# Fitting a nanobody to a CopY repressor

A tyrosine stands out from one strand of our target, a CopY/TcrY family copper transport repressor from Eubacteriales. Around it lie neighbouring strands, a helix end and loops carrying both acidic and basic side chains. Every structure and outcome here is computed, and no binding measurements are involved.

Target: MVYMTNSELLIMKCVWDYGGEIPMSQLIKDLAEKYNKSWKRTTVRTFITRLENKECLYTYRTGRNAFVQALLRKEDFRTQRAKQIVEFWYEGSALELVSYVFKNKEITDEEKGKVKRYLNEL

Starting nanobody: QVQLQESGGGLVEAGGSLRLSCLGSGLYSKVYAVGWFRQAPGKEREFVASIPLRYDFANYADSVKGRFTISRDNAKNTVYLQMSSLKPEDTAVYYCAGFEKKADTVWGQGTQVTVSS

Predicted complex (target, then binder):
């Protein structure tokens, strides 16, 4: 599994949310507006270079415009990460994860109802 | 040093198919992904498809999803772009690109694809 720092993950999330390819200028804007990270272009470039070295994305230029293109799919990363979280924190038990989430007051009664309905339809 | 050579371009009628090849000397070196890009007259170069050399999936531009398939044969140092259901708007010079760690993108010379109506 590819390890990403929190900053690197935010960049990947912005790229994925934009559709898998994003202009560099828009990436910087989205980081500031969506995640309150008003990083300079040089800082963002440093994180992108680290992600390129991890083969998570690549960059290219067309004219004066630079673009960032994801190579790692969001769903593949989410799947591997979820497995690791369940294994490490919930002893490999999805039931334990679900139990914890339902006890946690950060999930609303409305959301609990949606989850119960989904599980009944399996 | 990585060098890329495209082939397989030509003239085809709308609805037809073509298979482009990108032969890469040195793909066994530091290239971690290969992409296809295209440039129509008077337009900027645009992304078409890419495939990592370590993962089993590809990425496609929305305009070509369902019609184009990128694939690779690592033993032959070749990446393919199978184009089907071609439209006049697919007319462009198609470039293959190799992405290396700590280096600029390597571009091929391009191959012309012309789709007649």
């Amino acid at each position: 599994m590819v390890y990403m720092t929190n900053s690197e993950l935010l960049i990947m999330k912005c790229v994925w949310d934009y559709g898998g390819e994003i202009p560099m200028s828009q990436l910087i804007k989205d980081l500031a507006e969506k995640y309150n990270k008003s990083w300079k272009r040089t800082t963002v470039r440093t994180f992108i270079t680290r992600l390129e070295n991890k083969e998570c994305l690549y960059t290219y230029r067309t004219g004066r415009n630079a673009f960032v293109q994801a190579l790692l799919r969001k769903e593949d990363f989410r799947t591997q990460r979820a497995k690791q979280i369940v294994e490490f924190w919930y002893e490999g038990s999805a039931l334990e994860l679900v139990s914890y989430v339902f006890k946690n007051k950060e999930i609303t009664d409305e959301e609990k109802g949606k989850v119960k309905r989904y599980l009944n339809e399996l | 040093q990585v060098q890329l050579q495209e082939s397989g371009g030509g003239l085809v009628e709308a609805g037809g198919s073509l298979r482009l090849s990108c032969l890469g000397s040195g793909l066994y070196s530091k290239v971690y992904a290969v992409g296809w890009f295209r440039q129509a007259p008077g337009k900027e170069r645009e992304f078409v498809a890419s495939i990592p050399l370590r993962y089993d999936f590809a990425n496609y531009a929305d305009s070509v999803k369902g019609r184009f398939t990128i694939s690779r044969d690592n033993a032959k140092n070749t990446v393919y772009l199978q184009m089907s259901s071609l439209k006049p708007e697919d007319t462009a010079v198609y470039y293959c690109a190799g992405f290396e760690k700590k280096a600029d993108t390597v571009w091929g010379q391009g191959t012309q694809v012309t789709v007649s109506s």

Numbering runs sequentially along each chain rather than following an antibody scheme. That tyrosine is the target's Tyr58, and the binder's Tyr32, Phe37, Ser50 and Phe99 start out against it. Each variant is compared with the working design, the best one so far.

## 1. Aromatics in all three CDRs

Problem: Do Y32F, F57Y and F99L strengthen the binder's hold?

Solution: No, predicted binding is far weaker, and the starting nanobody stays. The binder's Tyr32 and Phe99 had rested on target Tyr58, and its Phe57 on target Arg73. The variant has no reliable pose, so we cannot single out an edit.

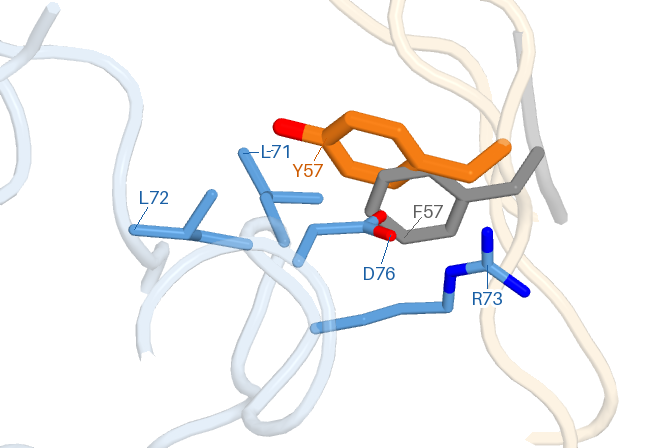
F57Y near target Leu71, Leu72, Arg73 and Asp76, with the old side chain gray, the new one orange and the target blue. The close-ups each come from a single predicted structure, whose polar contacts are dashed; the text goes by what most predictions agree on, which may be fewer bonds.

## 2. The CDR2 proline

Problem: Does the binder bind better with P52A?

Solution: Yes, it is predicted to. Proline made no lasting contact, whereas alanine sits against target Leu71. Removing the rigid ring may let the loop settle onto this hydrophobic side chain. P52A joins the working design.

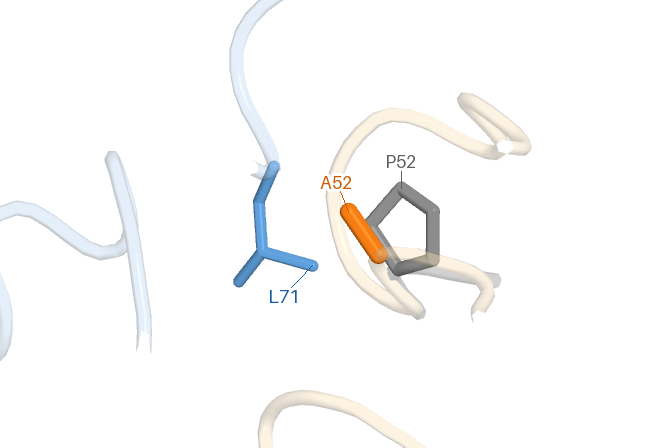
P52A beside target Leu71.

## 3. CDR2 and CDR3 together

Problem: Are I51V, Y55L and K102E expected to enhance or reduce affinity?

Solution: Neither, so they are set aside. Binder residue 51 only grazes target Leu71 either way. Leu55 gives up the tyrosine's packing on target Val2 and Glu55, and binder Phe57 leaves target Asp76. Glu102 gains a hydrogen bond to target Asn53, perhaps offsetting those losses.

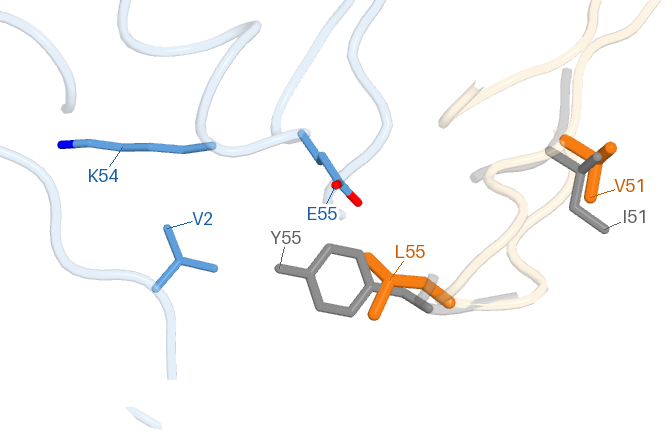
Y55L and I51V with target Val2, Lys54 and Glu55.

## 4. Histidine in CDR2

Problem: True or false: the F57H variant binds less tightly than the working design.

Solution: False; predicted binding is roughly equal. The binder's Phe57 lies across target Leu72, Arg73 and Asp76. The smaller, polar histidine trades that packing for a hydrogen bond to Asp76, apparently an even exchange. Phe57 stays.

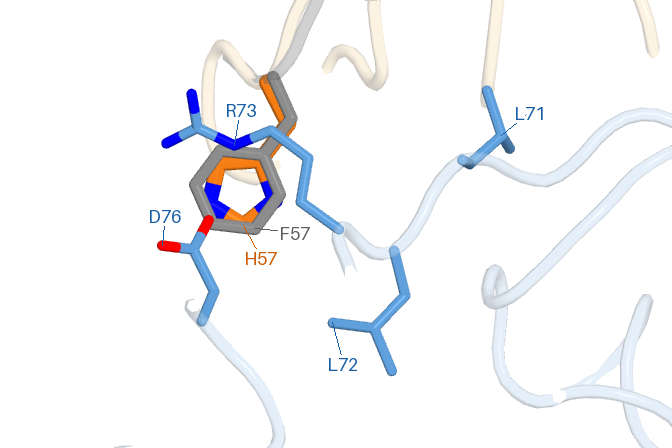
F57H beside target Leu72, Arg73 and Asp76.

## 5. CDR1 and CDR2 together

Problem: Do Y32F, R54K and F57L tighten the grip on the target?

Solution: No, modelled binding gets weaker, and the edits are dropped. Phe32 keeps the ring contacts but lacks the hydroxyl for a hydrogen bond to the target's Leu57 backbone. Lys54 meets target Glu55 as arginine did, while Leu57 in the binder retains only target Asp76. Either loss could contribute.

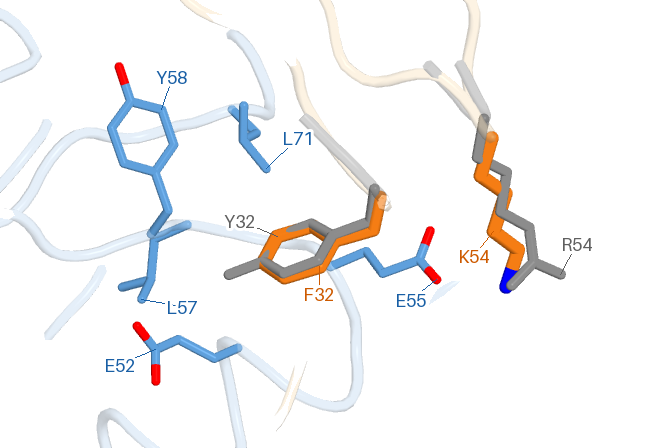
Y32F and R54K with target Glu55, Leu57, Tyr58 and Leu71.

## 6. Serine in CDR3

Problem: Is binding better with K102S?

Solution: No, it is predicted to be about the same. Lysine and serine both just brush target Asn53, suggesting that the long, charged side chain adds little. The working design is unchanged.

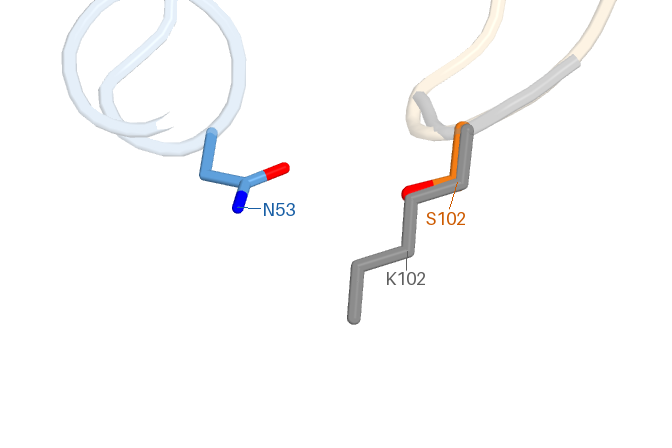
K102S near target Asn53.

## 7. Size and charge in CDR1 and CDR2

Problem: Should Y32L, F57K and N59W raise or lower affinity?

Solution: They are expected to lower it sharply, and are discarded. The binder's Leu32 loses target Tyr58 and the backbone hydrogen bond to Leu57. Its Lys57 forms a salt bridge with target Asp76 but sits near the like-charged Arg73. Trp59 keeps asparagine's bond to the target's Ala70 backbone and spreads over Gly19, Gly20, Gln69 and Arg73, yet binder Ala33 and Ser50 lose their packing. New contacts at the edge seem not to repay losses at the centre.

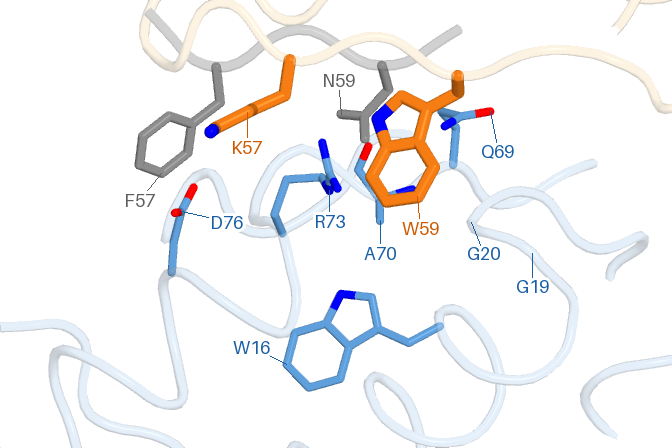
N59W and F57K with target Gly19, Gly20, Gln69, Ala70, Arg73 and Asp76.

## 8. One edit in CDR2, two in CDR3

Problem: True or false: S50A, F99E and K102A loosen binding.

Solution: True, by a wide predicted margin, so none is kept. No dependable pose emerges. The binder's Ser50 had touched target Tyr58, and its Phe99 both Tyr58 and Tyr60. A carboxylate is plausibly a poor partner for those rings, though F99E is not tested alone.

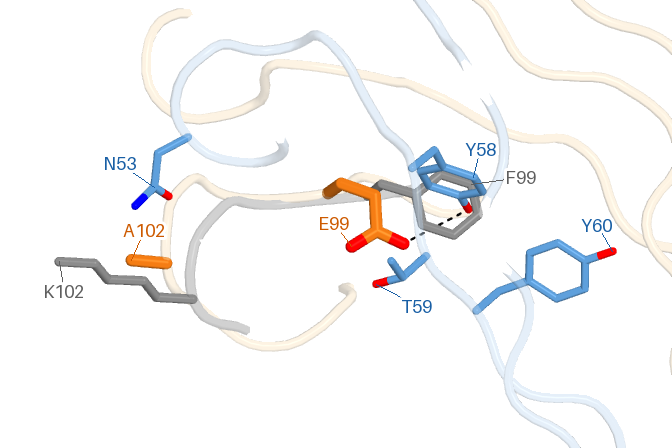
F99E and K102A with target Asn53, Tyr58 and Tyr60.

## 9. Lysines in CDR1 and CDR3

Problem: Do S29G, K30S and K102D strengthen the hold?

Solution: No, computed binding weakens, and we leave them behind. Binder positions 29 and 30 make no steady contact before or after, and Asp102 loses only a glancing touch on target Asn53. The contacts do not explain this result.

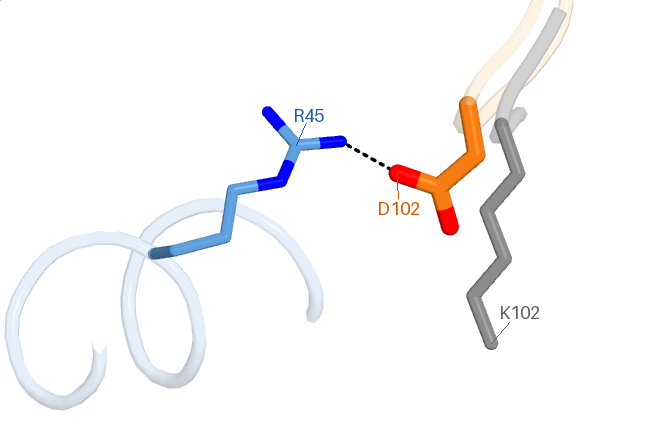
K102D near target Arg45, with the old binder overlaid on the new pose.

## 10. Isoleucine at the end of CDR2

Problem: Does N59I make a better binder?

Solution: No, the prediction is about the same. Asparagine hydrogen-bonds to the target's Ala70 backbone. Isoleucine cannot, but leans on target Leu71 and Arg73 instead, which may compensate. Asn59 remains.

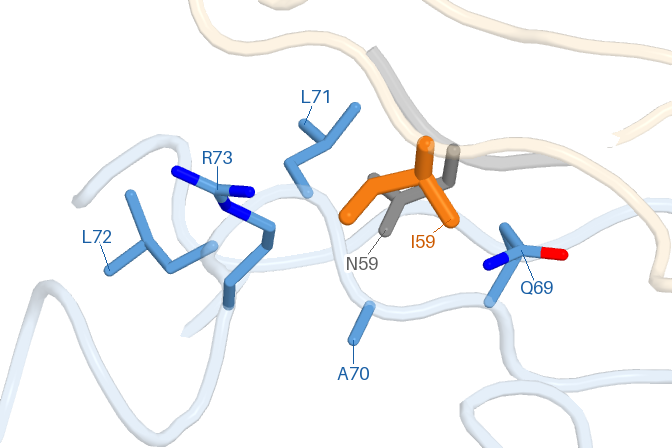
N59I with target Ala70, Leu71 and Arg73.

## 11. Three edits along CDR2

Problem: Are R54Q, F57M and A58I expected to enhance or reduce affinity?

Solution: Neither, and they are not adopted. Gln54 withdraws to the edge of target Glu55, flexible Met57 covers target Ala70 through Arg73, and Ile58 loses alanine's faint contact with Arg73. Binder Ser50 gains a hydrogen bond to target Gln69, while Tyr32 and Lys101 lose theirs to the target backbone. Tyr32's bond therefore seems dispensable in some settings.

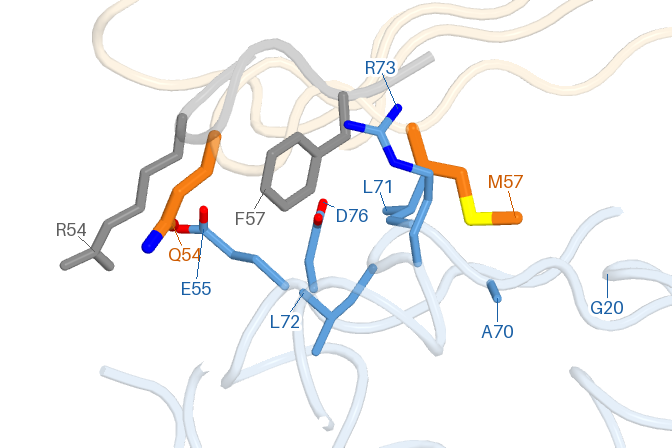
F57M and R54Q with target Glu55 and Ala70 through Arg73.

## 12. The CDR2 arginine

Problem: True or false: R54N weakens binding.

Solution: False; modelled binding is roughly equal. Arginine packs against target Glu55, and neutral asparagine hydrogen-bonds to it, so a positive charge appears optional here. Arg54 stays.

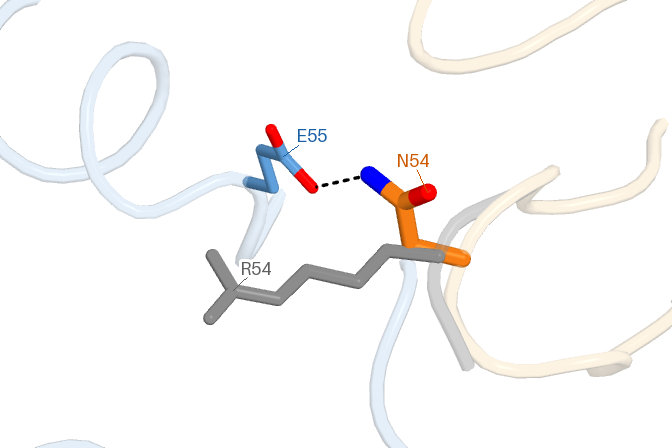
R54N beside target Glu55.

## 13. Alanine in CDR3

Problem: Does K102A strengthen the hold?

Solution: No, predicted binding stays roughly where it was, and Lys102 is retained. Alanine gives up the light touch on target Asn53 at no evident cost. This points toward S50A or F99E as the trouble in variant 8.

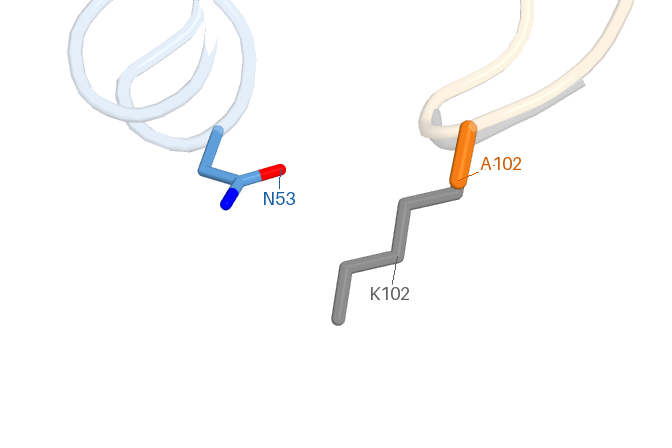
K102A near target Asn53.

## 14. Valine at the start of CDR2

Problem: Does the binder do better with S50V?

Solution: No, its predicted binding is far worse, and serine stays. The binder's Ser50 nestles against target Tyr58, whereas the valine variant finds no convincing pose. Valine is branched and lacks a hydroxyl, so crowding or lost polarity could be responsible. The alanine in variant 8 also lacked that hydroxyl.

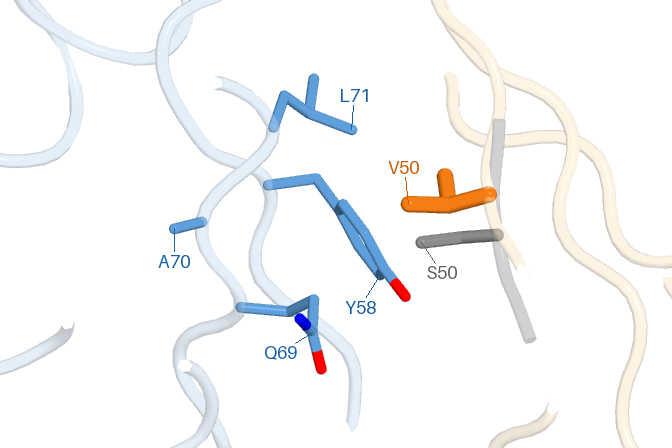
S50V with target Tyr58, Gln69, Ala70 and Leu71.

## 15. Arginines and a glycine in CDR2 and CDR3

Problem: Should Y55R, K101R and A103G enhance or reduce affinity?

Solution: They are expected to enhance it, and all three enter the working design. Where the binder's Tyr55 rested on target Val2 and Glu55, Arg55 hydrogen-bonds to the backbones of Glu55 and Leu71 and lies against Leu72. Arginine's several donors suit backbone carbonyls well. Arg101 keeps lysine's salt bridge to target Glu55, though not its bond to the Asn53 backbone. Gly103 makes a backbone hydrogen bond to target Glu52, which alanine did not reach.

Elsewhere, binder Tyr32 adds packing on target Glu52 and Leu57, and Asp56 bonds through its backbone to target Arg73, while Ala52 leaves target Leu71. The credit belongs to the set.

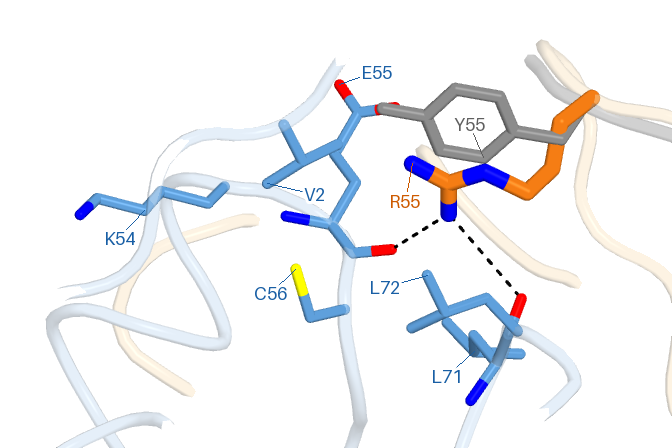
Y55R with target Val2, Glu55, Leu71 and Leu72.

## 16. Isoleucine in CDR1

Problem: True or false: the V31I variant binds less tightly.

Solution: False; the two are predicted to bind about equally. Neither side chain steadily reaches the target, so the extra carbon probably has nothing to do. Val31 stays.

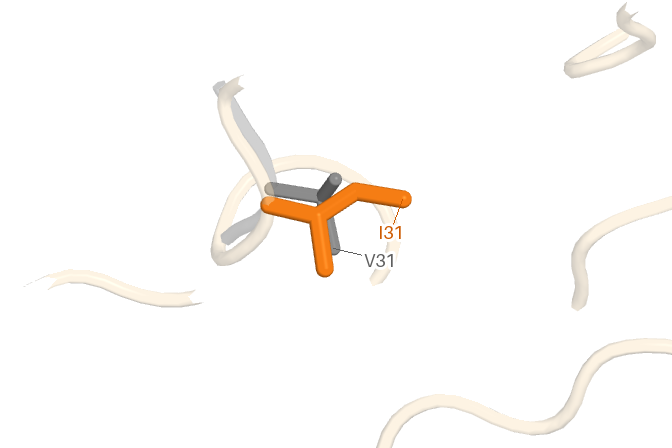
V31I, with no target residue close enough to draw.

## 17. Ring swaps in CDR1 and CDR2

Problem: Do Y32W, R54Y and F57I strengthen the hold?

Solution: No, predicted binding is far weaker, and the edits are rejected. The binder's Tyr32 had fitted among target Glu52, Glu55, Leu57, Tyr58 and Leu71. Its Arg54 paired with target Glu55, and its Phe57 covered Ala70 through Arg73. Tryptophan may be too bulky, but without a trustworthy pose that remains a guess.

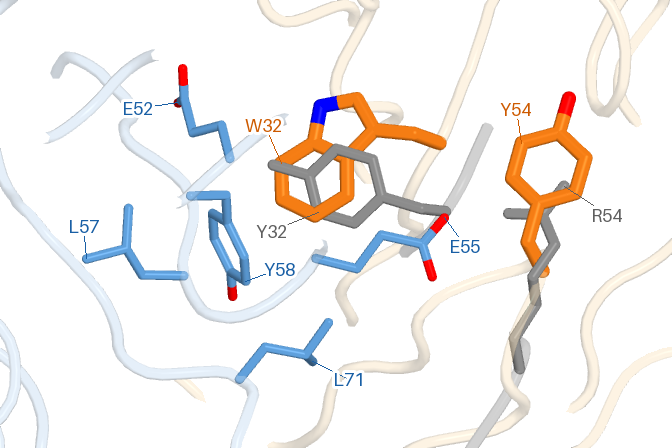
Y32W and R54Y with target Glu52, Glu55, Leu57, Tyr58 and Leu71.

## What this target wants

The best design is variant 15, carrying P52A, Y55R, K101R and A103G. It is predicted to bind far better than the start, with moderate confidence in the interface.

Final nanobody: QVQLQESGGGLVEAGGSLRLSCLGSGLYSKVYAVGWFRQAPGKEREFVASIALRRDFANYADSVKGRFTISRDNAKNTVYLQMSSLKPEDTAVYYCAGFERKGDTVWGQGTQVTVSS

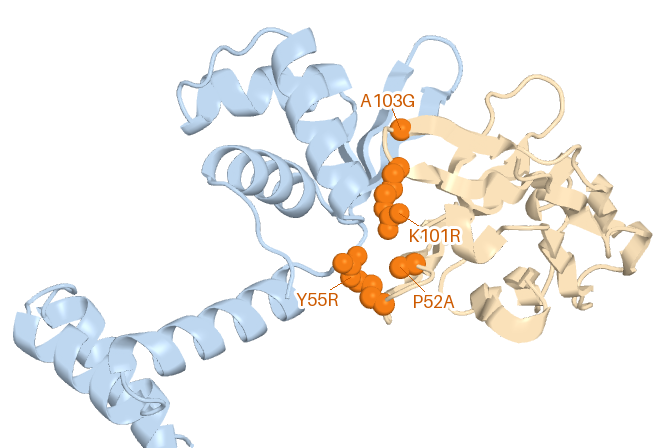
The final complex, with the target pale blue, the binder pale orange and the changed side chains as orange spheres.

The predictions favor keeping the binder's Tyr32, Ser50 and Phe99 around target Tyr58: a tyrosine, a small polar residue and an aromatic ring. Every variant altering one of them fares worse, although only Ser50 is tested alone. Framework Phe37 and Phe47, never edited, extend the surface to target Tyr60 and Gln69.

Around that core, they favor alanine over proline at binder position 52, and the combination of Arg55 reaching the target backbone, Arg101 pairing with target Glu55, and Gly103 approaching target Glu52. Positions 31, 54, 57, 59 and 102 each accept at least one substitute without gain. The edits to avoid are valine at 50 and, more tentatively, replacing Tyr32, putting an acid at 99 or placing a positive charge beside target Arg73.